Designing a minibinder for a DUF3006 domain-containing protein

The target is a DUF3006 domain-containing protein from Oscillospiraceae, possibly just one domain of it. The site spans a helix and neighbouring strands and loops, and the binder is a helical miniprotein of 93 residues.

Target sequence: MPEHNGKAGFVMTMILDRFEGDYAVLEISDETGSVLYKNLPADWLPEDAAEGDVLVKAEGRYAIDSYETEKRRAAAAEKLRAVQGEA

Starting binder: SSAEERQFLEAVRKLAERAAESGSPAEVAVKIRNIGLFTMYFEPGLSDLSKKIRKLAERAASEIGSGESAEEFNQRFSREATAIIDEELEANQ

Predicted starting complex, target first:
Amino acid sequence: MPEHNGKAGFVMTMILDRFEGDYAVLEISDETGSVLYKNLPADWLPEDAAEGDVLVKAEGRYAIDSYETEKRRAAAAEKLRAVQGEA
Amino acid sequence: SSAEERQFLEAVRKLAERAAESGSPAEVAVKIRNIGLFTMYFEPGLSDLSKKIRKLAERAASEIGSGESAEEFNQRFSREATAIIDEELEANQ
């Protein structure tokens, strides 16, 4: 197993990439950087799910991980400022 | 505002153009995915642009290992990402 597995454990990350009509497209990545995409009926997601939200599957249902969603949004905002040269 | 948006678009265009220099198709796919993320959070006016980039990132991920050489793959996806951003820059005149 890769070195980064020897620590906090192995984590798969699910992000709501976008909606396409009646379907939601999820982006699923692992700690190695591998990314795959999965389509689901949009009504399997919480009614308030938005593009960019981090999702978890618990008890057979998808839910929004608000902590990870805000954490990733903040990280993206920080990187965006670096791209703009306003750090 | 419009000047900030143009400056941002020129910055991500450069990232998209430089993606052709990546060492692998997986690296290009990640770079395009990141541009999709940056454009999603920059401002609501770029939501259509961002969705186009995110769809391109999905396609790139799906075509890894398609038999195309890494150089051909990297050049093609870099050019496609750049073209999407150029359409937005042109529309912002």

All structures and outcomes here are computed, and none is verified by measurement. Replacements are always in the binder, and each mutant is compared with the baseline, the best design so far.

1. Q: Binder Phe42, in helix 2, rests on target Leu80 and Gln84, while Glu58, in helix 3, pairs with target Arg18 and lies against Tyr37. Does predicted binding rise after p.Phe42Tyr + p.Glu58Lys?

A: No, it falls steeply, and no reliable bound structure emerges. Lysine may repel target Arg18, though the added hydroxyl at 42 could also contribute.

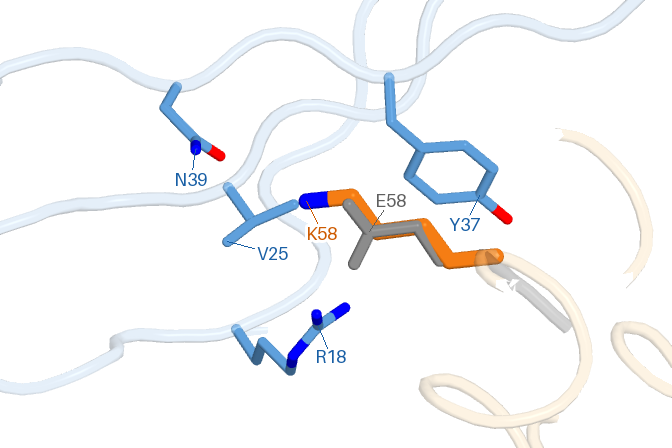
Binder p.Glu58Lys overlaid on the earlier pose near target Arg18 and Tyr37, with the old side chain gray, the new one orange and target residues blue. Here and below, any dashes link polar atoms that lie close in one sampled model; the text counts only contacts that most of the models share.

2. Q: Binder Ala61, in helix 3, touches target Tyr37. How does p.Ala61Gln alter recognition?

A: Predicted recognition improves, and this mutant becomes the baseline. Gln61 keeps target Tyr37 and reaches Val35, so its length probably helps cover the strand surface. Binder Arg33 also shifts its packing from target Glu27 to Val35.

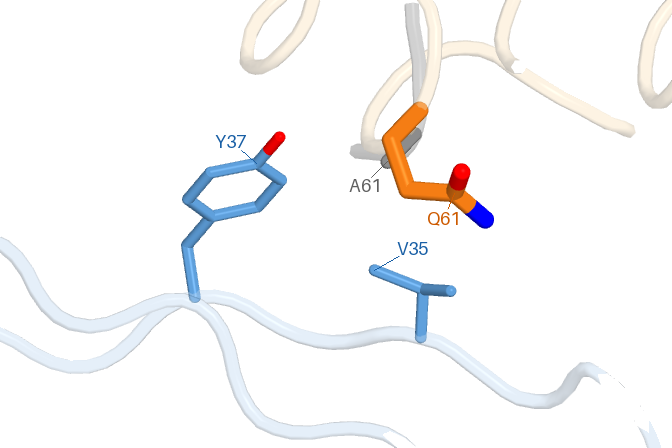
Binder p.Ala61Gln beside target Val35 and Tyr37.

3. Q: Binder Tyr41, in helix 2, lies against target Arg73 and Ala76, and Glu58 pairs with target Arg18. Would p.Tyr41Arg + p.Glu58Gln help or hurt?

A: It is predicted to hurt. Arg41 hydrogen-bonds to the backbone of target Gly52 but brings positive charge close to Arg73. Gln58 trades the salt bridge for a hydrogen bond. Either electrostatic change could be responsible.

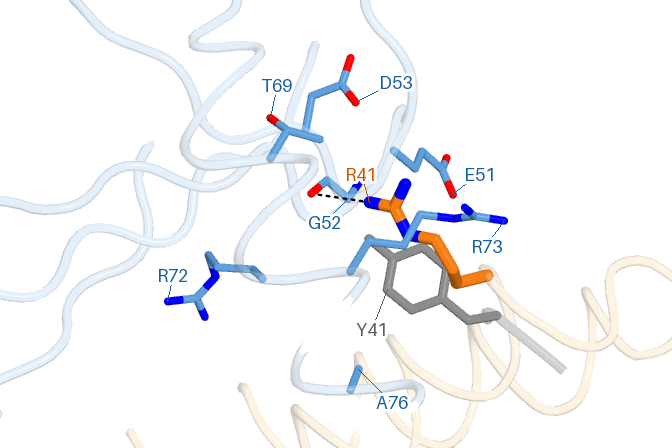
Binder p.Tyr41Arg near target Gly52, Arg72, Arg73 and Ala76.

4. Q: In helix 3, binder Arg54 hydrogen-bonds to the backbone of target Asp17 and pairs with Glu51, while Glu58 meets target Arg18 and Tyr37. How would p.Arg54Lys + p.Glu58Ile change the interaction?

A: It would greatly weaken it, by prediction, leaving no dependable pose. Lysine keeps the charge at 54, but branched, nonpolar isoleucine may suit target Arg18 poorly. Their effects cannot be separated.

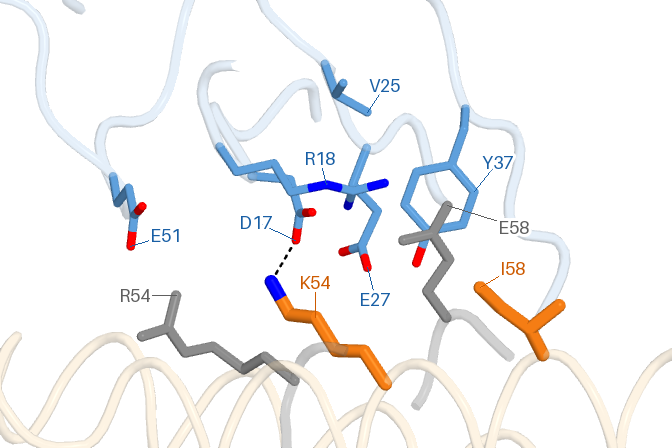
Binder p.Arg54Lys + p.Glu58Ile near target Asp17, Arg18, Tyr37 and Glu51.

5. Q: Binder Ala11, in helix 1, grazes target Val83 and Ala87. If we make p.Ala11Tyr, do we lose affinity?

A: Yes, predicted affinity falls sharply. Tyr11 settles on target Val83, but binder Leu15 loses that residue and Leu37 loses target Ala76. The bulky ring may shift how the helices meet.

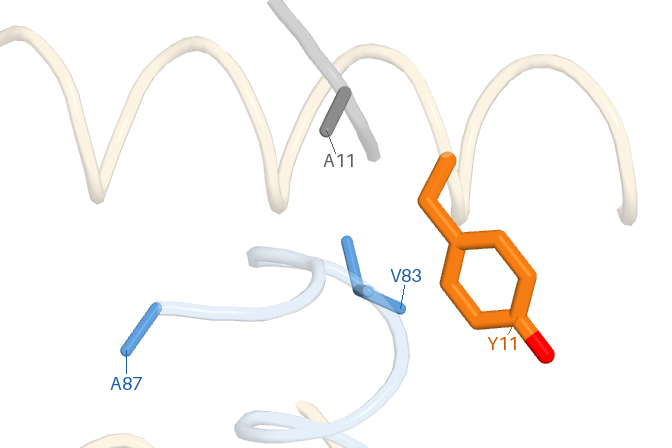
Binder p.Ala11Tyr beside target Val83 and Ala87.

6. Q: In helix 2, binder Arg33 pairs with target Glu27 and touches Val35, while Phe42 now only brushes target Leu80 and Gln84. Does p.Arg33Phe + p.Phe42Ser enhance affinity over the baseline?

A: No, predicted affinity is diminished. Phe33 lies against target Ile15, Asp17 and Glu27, and Ser42 just skims Leu80. A ring is a poor partner for acids and serine offers little hydrophobic surface, so either may be costly.

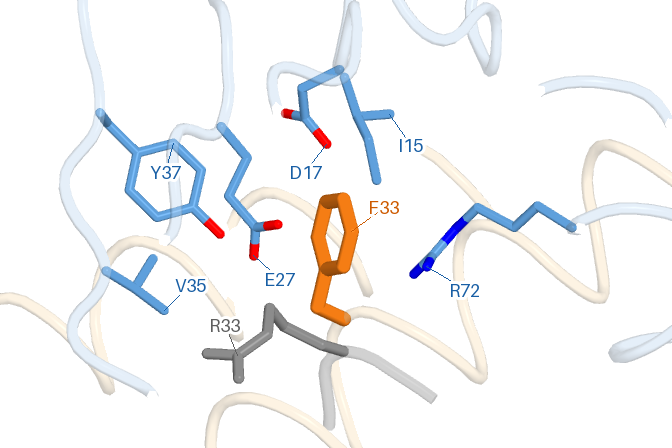
Binder p.Arg33Phe near target Ile15, Asp17, Glu27 and Val35.

7. Q: Binder Glu58 still engages target Arg18 and Tyr37. Does predicted binding rise after p.Glu58Asp?

A: No, it drops heavily, and the complex cannot be placed with confidence. The charge is unchanged, so shape probably matters. Aspartate is one carbon shorter, may fall short of these partners, and is less comfortable in a helix.

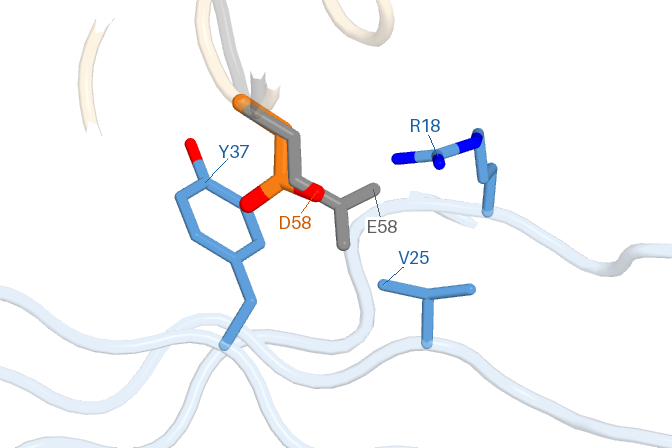
Binder p.Glu58Asp overlaid on the earlier pose near target Arg18, Val25 and Tyr37.

8. Q: Binder Phe8, in helix 1, rests on target Leu80, and Arg54 meets target Asp17 and Glu51. How does p.Phe8Lys + p.Arg54Tyr alter recognition?

A: Predicted recognition worsens greatly, with no trustworthy binding arrangement. Lysine puts charge by a hydrophobic patch, and tyrosine may crowd the strand. Neither is tested alone.

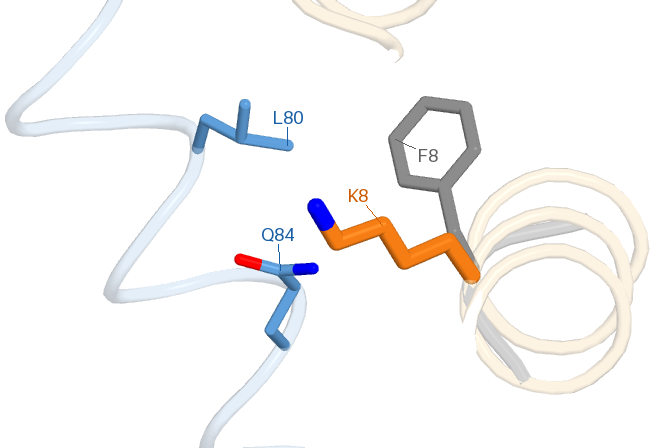
Binder p.Phe8Lys overlaid on the earlier pose near target Leu80 and Gln84.

9. Q: Binder Glu43, in the loop after helix 2, has no lasting contact with the target. Would p.Glu43Gln help or hurt?

A: It is predicted to help, and it joins Gln61 in the baseline. Gln43 makes no lasting contact either, although binder Phe38 gains target Ala76 as Leu37 loses it. The contacts do not explain the gain; removing negative charge might help indirectly against an acidic target.

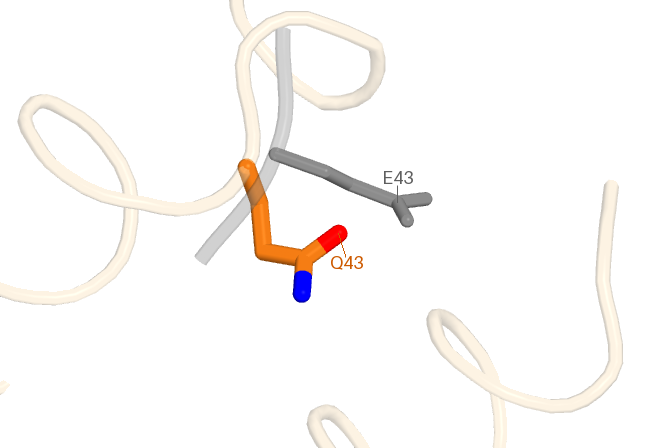
Binder p.Glu43Gln, with no target residue close enough to be drawn.

10. Q: Binder Ala29, in helix 2, stands clear of the target, while Gln61 covers target Val35 and Tyr37. How would p.Ala29Val + p.Gln61Ala change the interaction?

A: It likely wouldn't change the predicted interaction, so the baseline keeps Gln61. Ala61 retains only target Tyr37, while Val29 brushes Val35, perhaps compensating for the shorter side chain at 61.

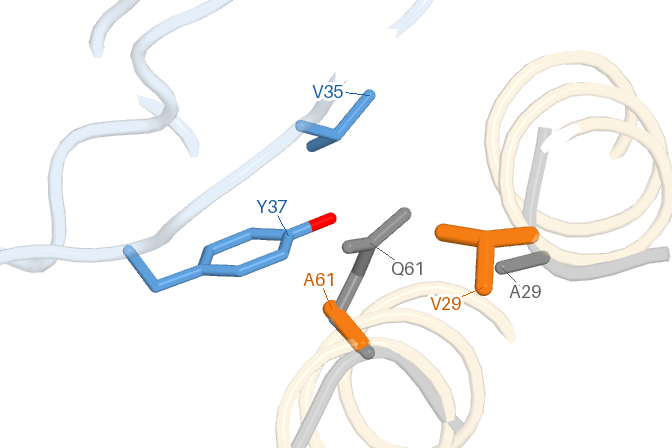
Binder p.Ala29Val + p.Gln61Ala near target Val35 and Tyr37.

11. Q: In helix 2, binder Asn34 lightly touches target Lys79, and Leu37 grazes target Arg72. If we make p.Asn34Glu + p.Leu37His, do we lose affinity?

A: No, predicted affinity rises, and both replacements enter the baseline. Glu34 forms a salt bridge with target Lys79, and His37 hydrogen-bonds to target Glu27 and Arg72. Binder Arg33 also no longer sits near the like charge of Arg72. Giving charged groups polar partners plausibly helps, though the credit belongs to the pair.

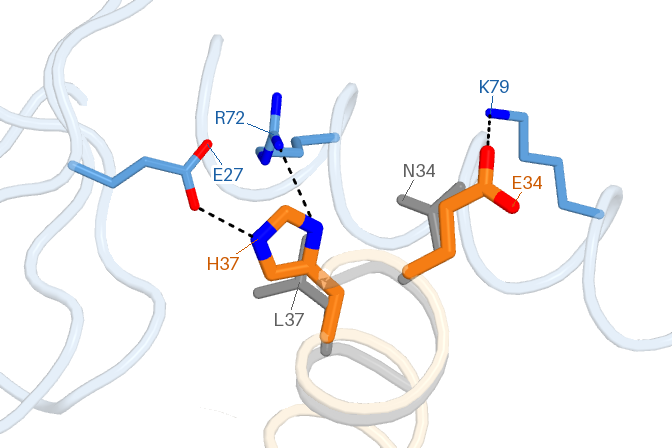
Binder p.Asn34Glu + p.Leu37His beside target Glu27, Arg72 and Lys79.

12. Q: Binder Ala57, in helix 3, only skims target Tyr37. Does p.Ala57Arg enhance affinity over the baseline?

A: No, predicted affinity is reduced. Arg57 lies against target Tyr37 and hydrogen-bonds to it, but binder Phe38, Tyr41 and Arg54 lose packing against target Val83, Ala76 and Asp17, respectively. The larger side chain may disturb the overall fit.

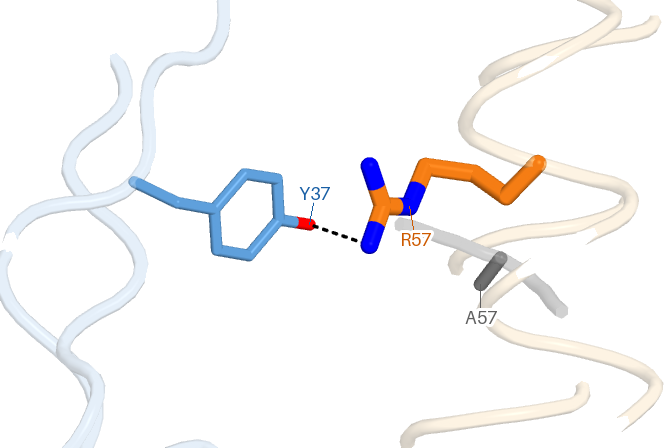
Binder p.Ala57Arg beside target Tyr37.

13. Q: Binder Arg54 engages target Asp17 and Glu51, and Ala57 grazes target Tyr37. Does predicted binding rise after p.Arg54His + p.Ala57Val?

A: No, it falls a long way. His54 hydrogen-bonds to target Asp17 but loses Glu51, and Val57 still only grazes Tyr37. Binder Phe38 and Tyr41 both lose some grip on the target helix. Bulk at 57 may again be unwelcome, but histidine could share the blame.

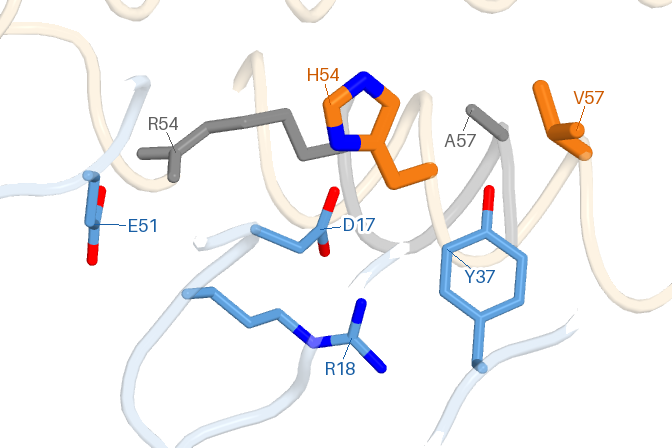
Binder p.Arg54His + p.Ala57Val near target Asp17, Arg18, Tyr37 and Glu51.

14. Q: Binder Phe38, in helix 2, nestles against target Ala76, Lys79, Leu80 and Val83. How does p.Phe38Asp alter recognition?

A: Predicted recognition is much worse. Asp38 keeps target Ala76 and forms a salt bridge with Lys79, but leaves Leu80 and Val83. An ion pair apparently cannot replace a large ring on this mostly hydrophobic patch.

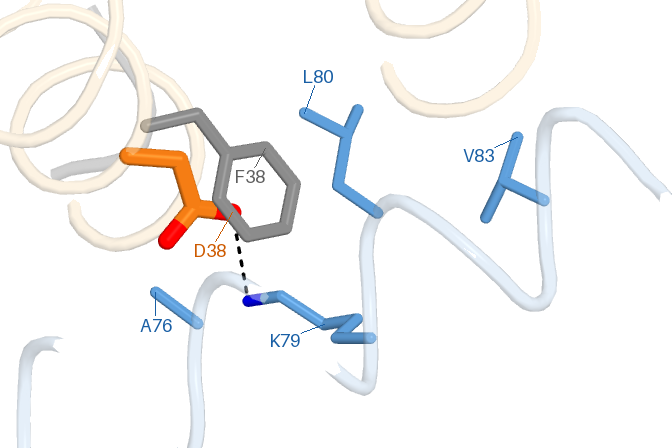
Binder p.Phe38Asp near target Ala76, Lys79, Leu80 and Val83.

15. Q: Binder Phe38 covers that same patch, while Tyr41 now hydrogen-bonds with target Gly52, Arg72 and Arg73 and touches Ala76. Would p.Phe38Ala + p.Tyr41Arg help or hurt?

A: It is predicted to hurt badly. Neither new residue keeps a stable contact, and binder Phe42 loses target Arg73. Removing both rings probably strips the centre of the interface, though their shares are unknown.

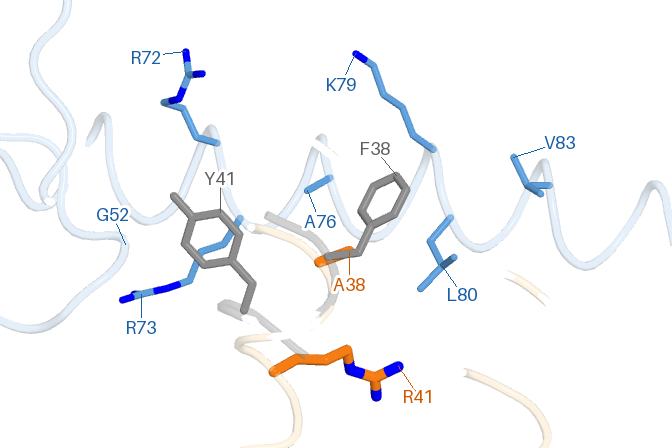
Binder p.Phe38Ala + p.Tyr41Arg near target Gly52, Arg72, Arg73, Ala76 and Leu80.

16. Q: Binder Arg54 still holds the backbone of target Asp17 and pairs with Glu51. How would p.Arg54Ser change the interaction?

A: The predicted interaction stays about the same, and the baseline keeps Arg54. Ser54 merely brushes target Asp17 and Arg18, while binder Met40 gains Asp17. The arginine's bonds therefore look dispensable. The earlier losses involving 54 may reflect the accompanying replacements or the particular side chains introduced.

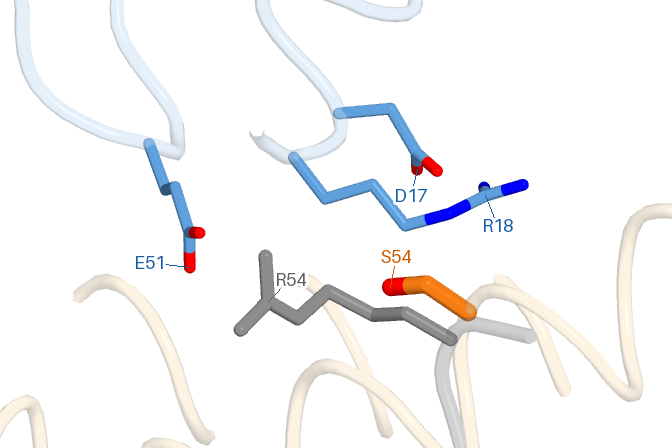
Binder p.Arg54Ser near target Asp17, Arg18 and Glu51.

17. Q: Binder Lys14, in helix 1, has no regular partner on the target, while Glu58 engages target Arg18 and Tyr37. If we make p.Lys14Val + p.Glu58Trp, do we lose affinity?

A: No, predicted affinity is roughly kept, and the baseline stands. Val14 meets target Val83, and Trp58 spreads over Val35 and Tyr37. New packing from either may offset the lost salt bridge, which appears not to be essential.

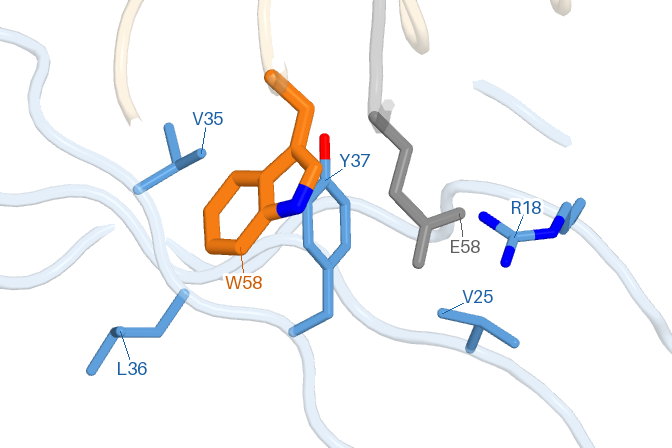
Binder p.Glu58Trp near target Arg18, Val35 and Tyr37.

The best design carries p.Asn34Glu + p.Leu37His + p.Glu43Gln + p.Ala61Gln. It is predicted to bind far better than the start, with a confidently modelled interface.

Final binder: SSAEERQFLEAVRKLAERAAESGSPAEVAVKIREIGHFTMYFQPGLSDLSKKIRKLAERAQSEIGSGESAEEFNQRFSREATAIIDEELEANQ

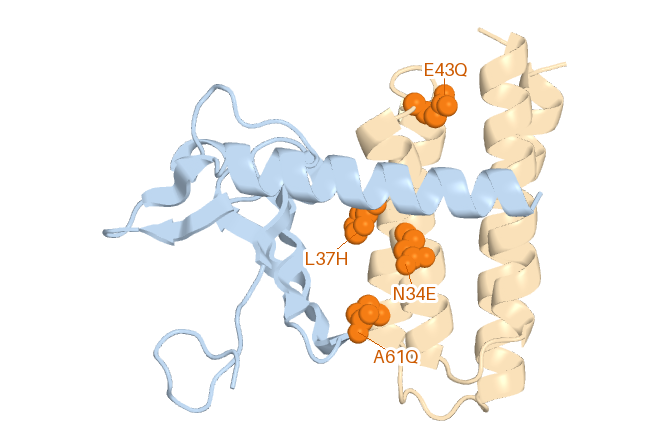
The final complex, with the target pale blue, the binder pale orange and side chains that differ from the start as orange spheres.

What does this target want? The predictions favor aromatic side chains along its helix, most clearly binder Phe38 on target Ala76, Lys79, Leu80 and Val83. Binder Phe8, Tyr41 and Phe42 extend that cover, though they are only ever replaced alongside other residues. Nearby, the predictions favor polar partners: binder Glu34 for target Lys79, His37 for Glu27 and Arg72, and Arg33 for Glu27.

On the strands, they favor reach, with binder Gln61 on target Val35 and Tyr37, and Glu58 on Arg18 and Tyr37. Tryptophan is tolerated at 58 alongside Val14, and serine is tolerated at 54. Away from the contacts, glutamine is preferred to glutamate at 43.

The predictions argue against bulk at binder positions 11 and 57 and aspartate at 38 or 58. Less certainly, they also discourage positive charge facing target Arg18 or Arg73.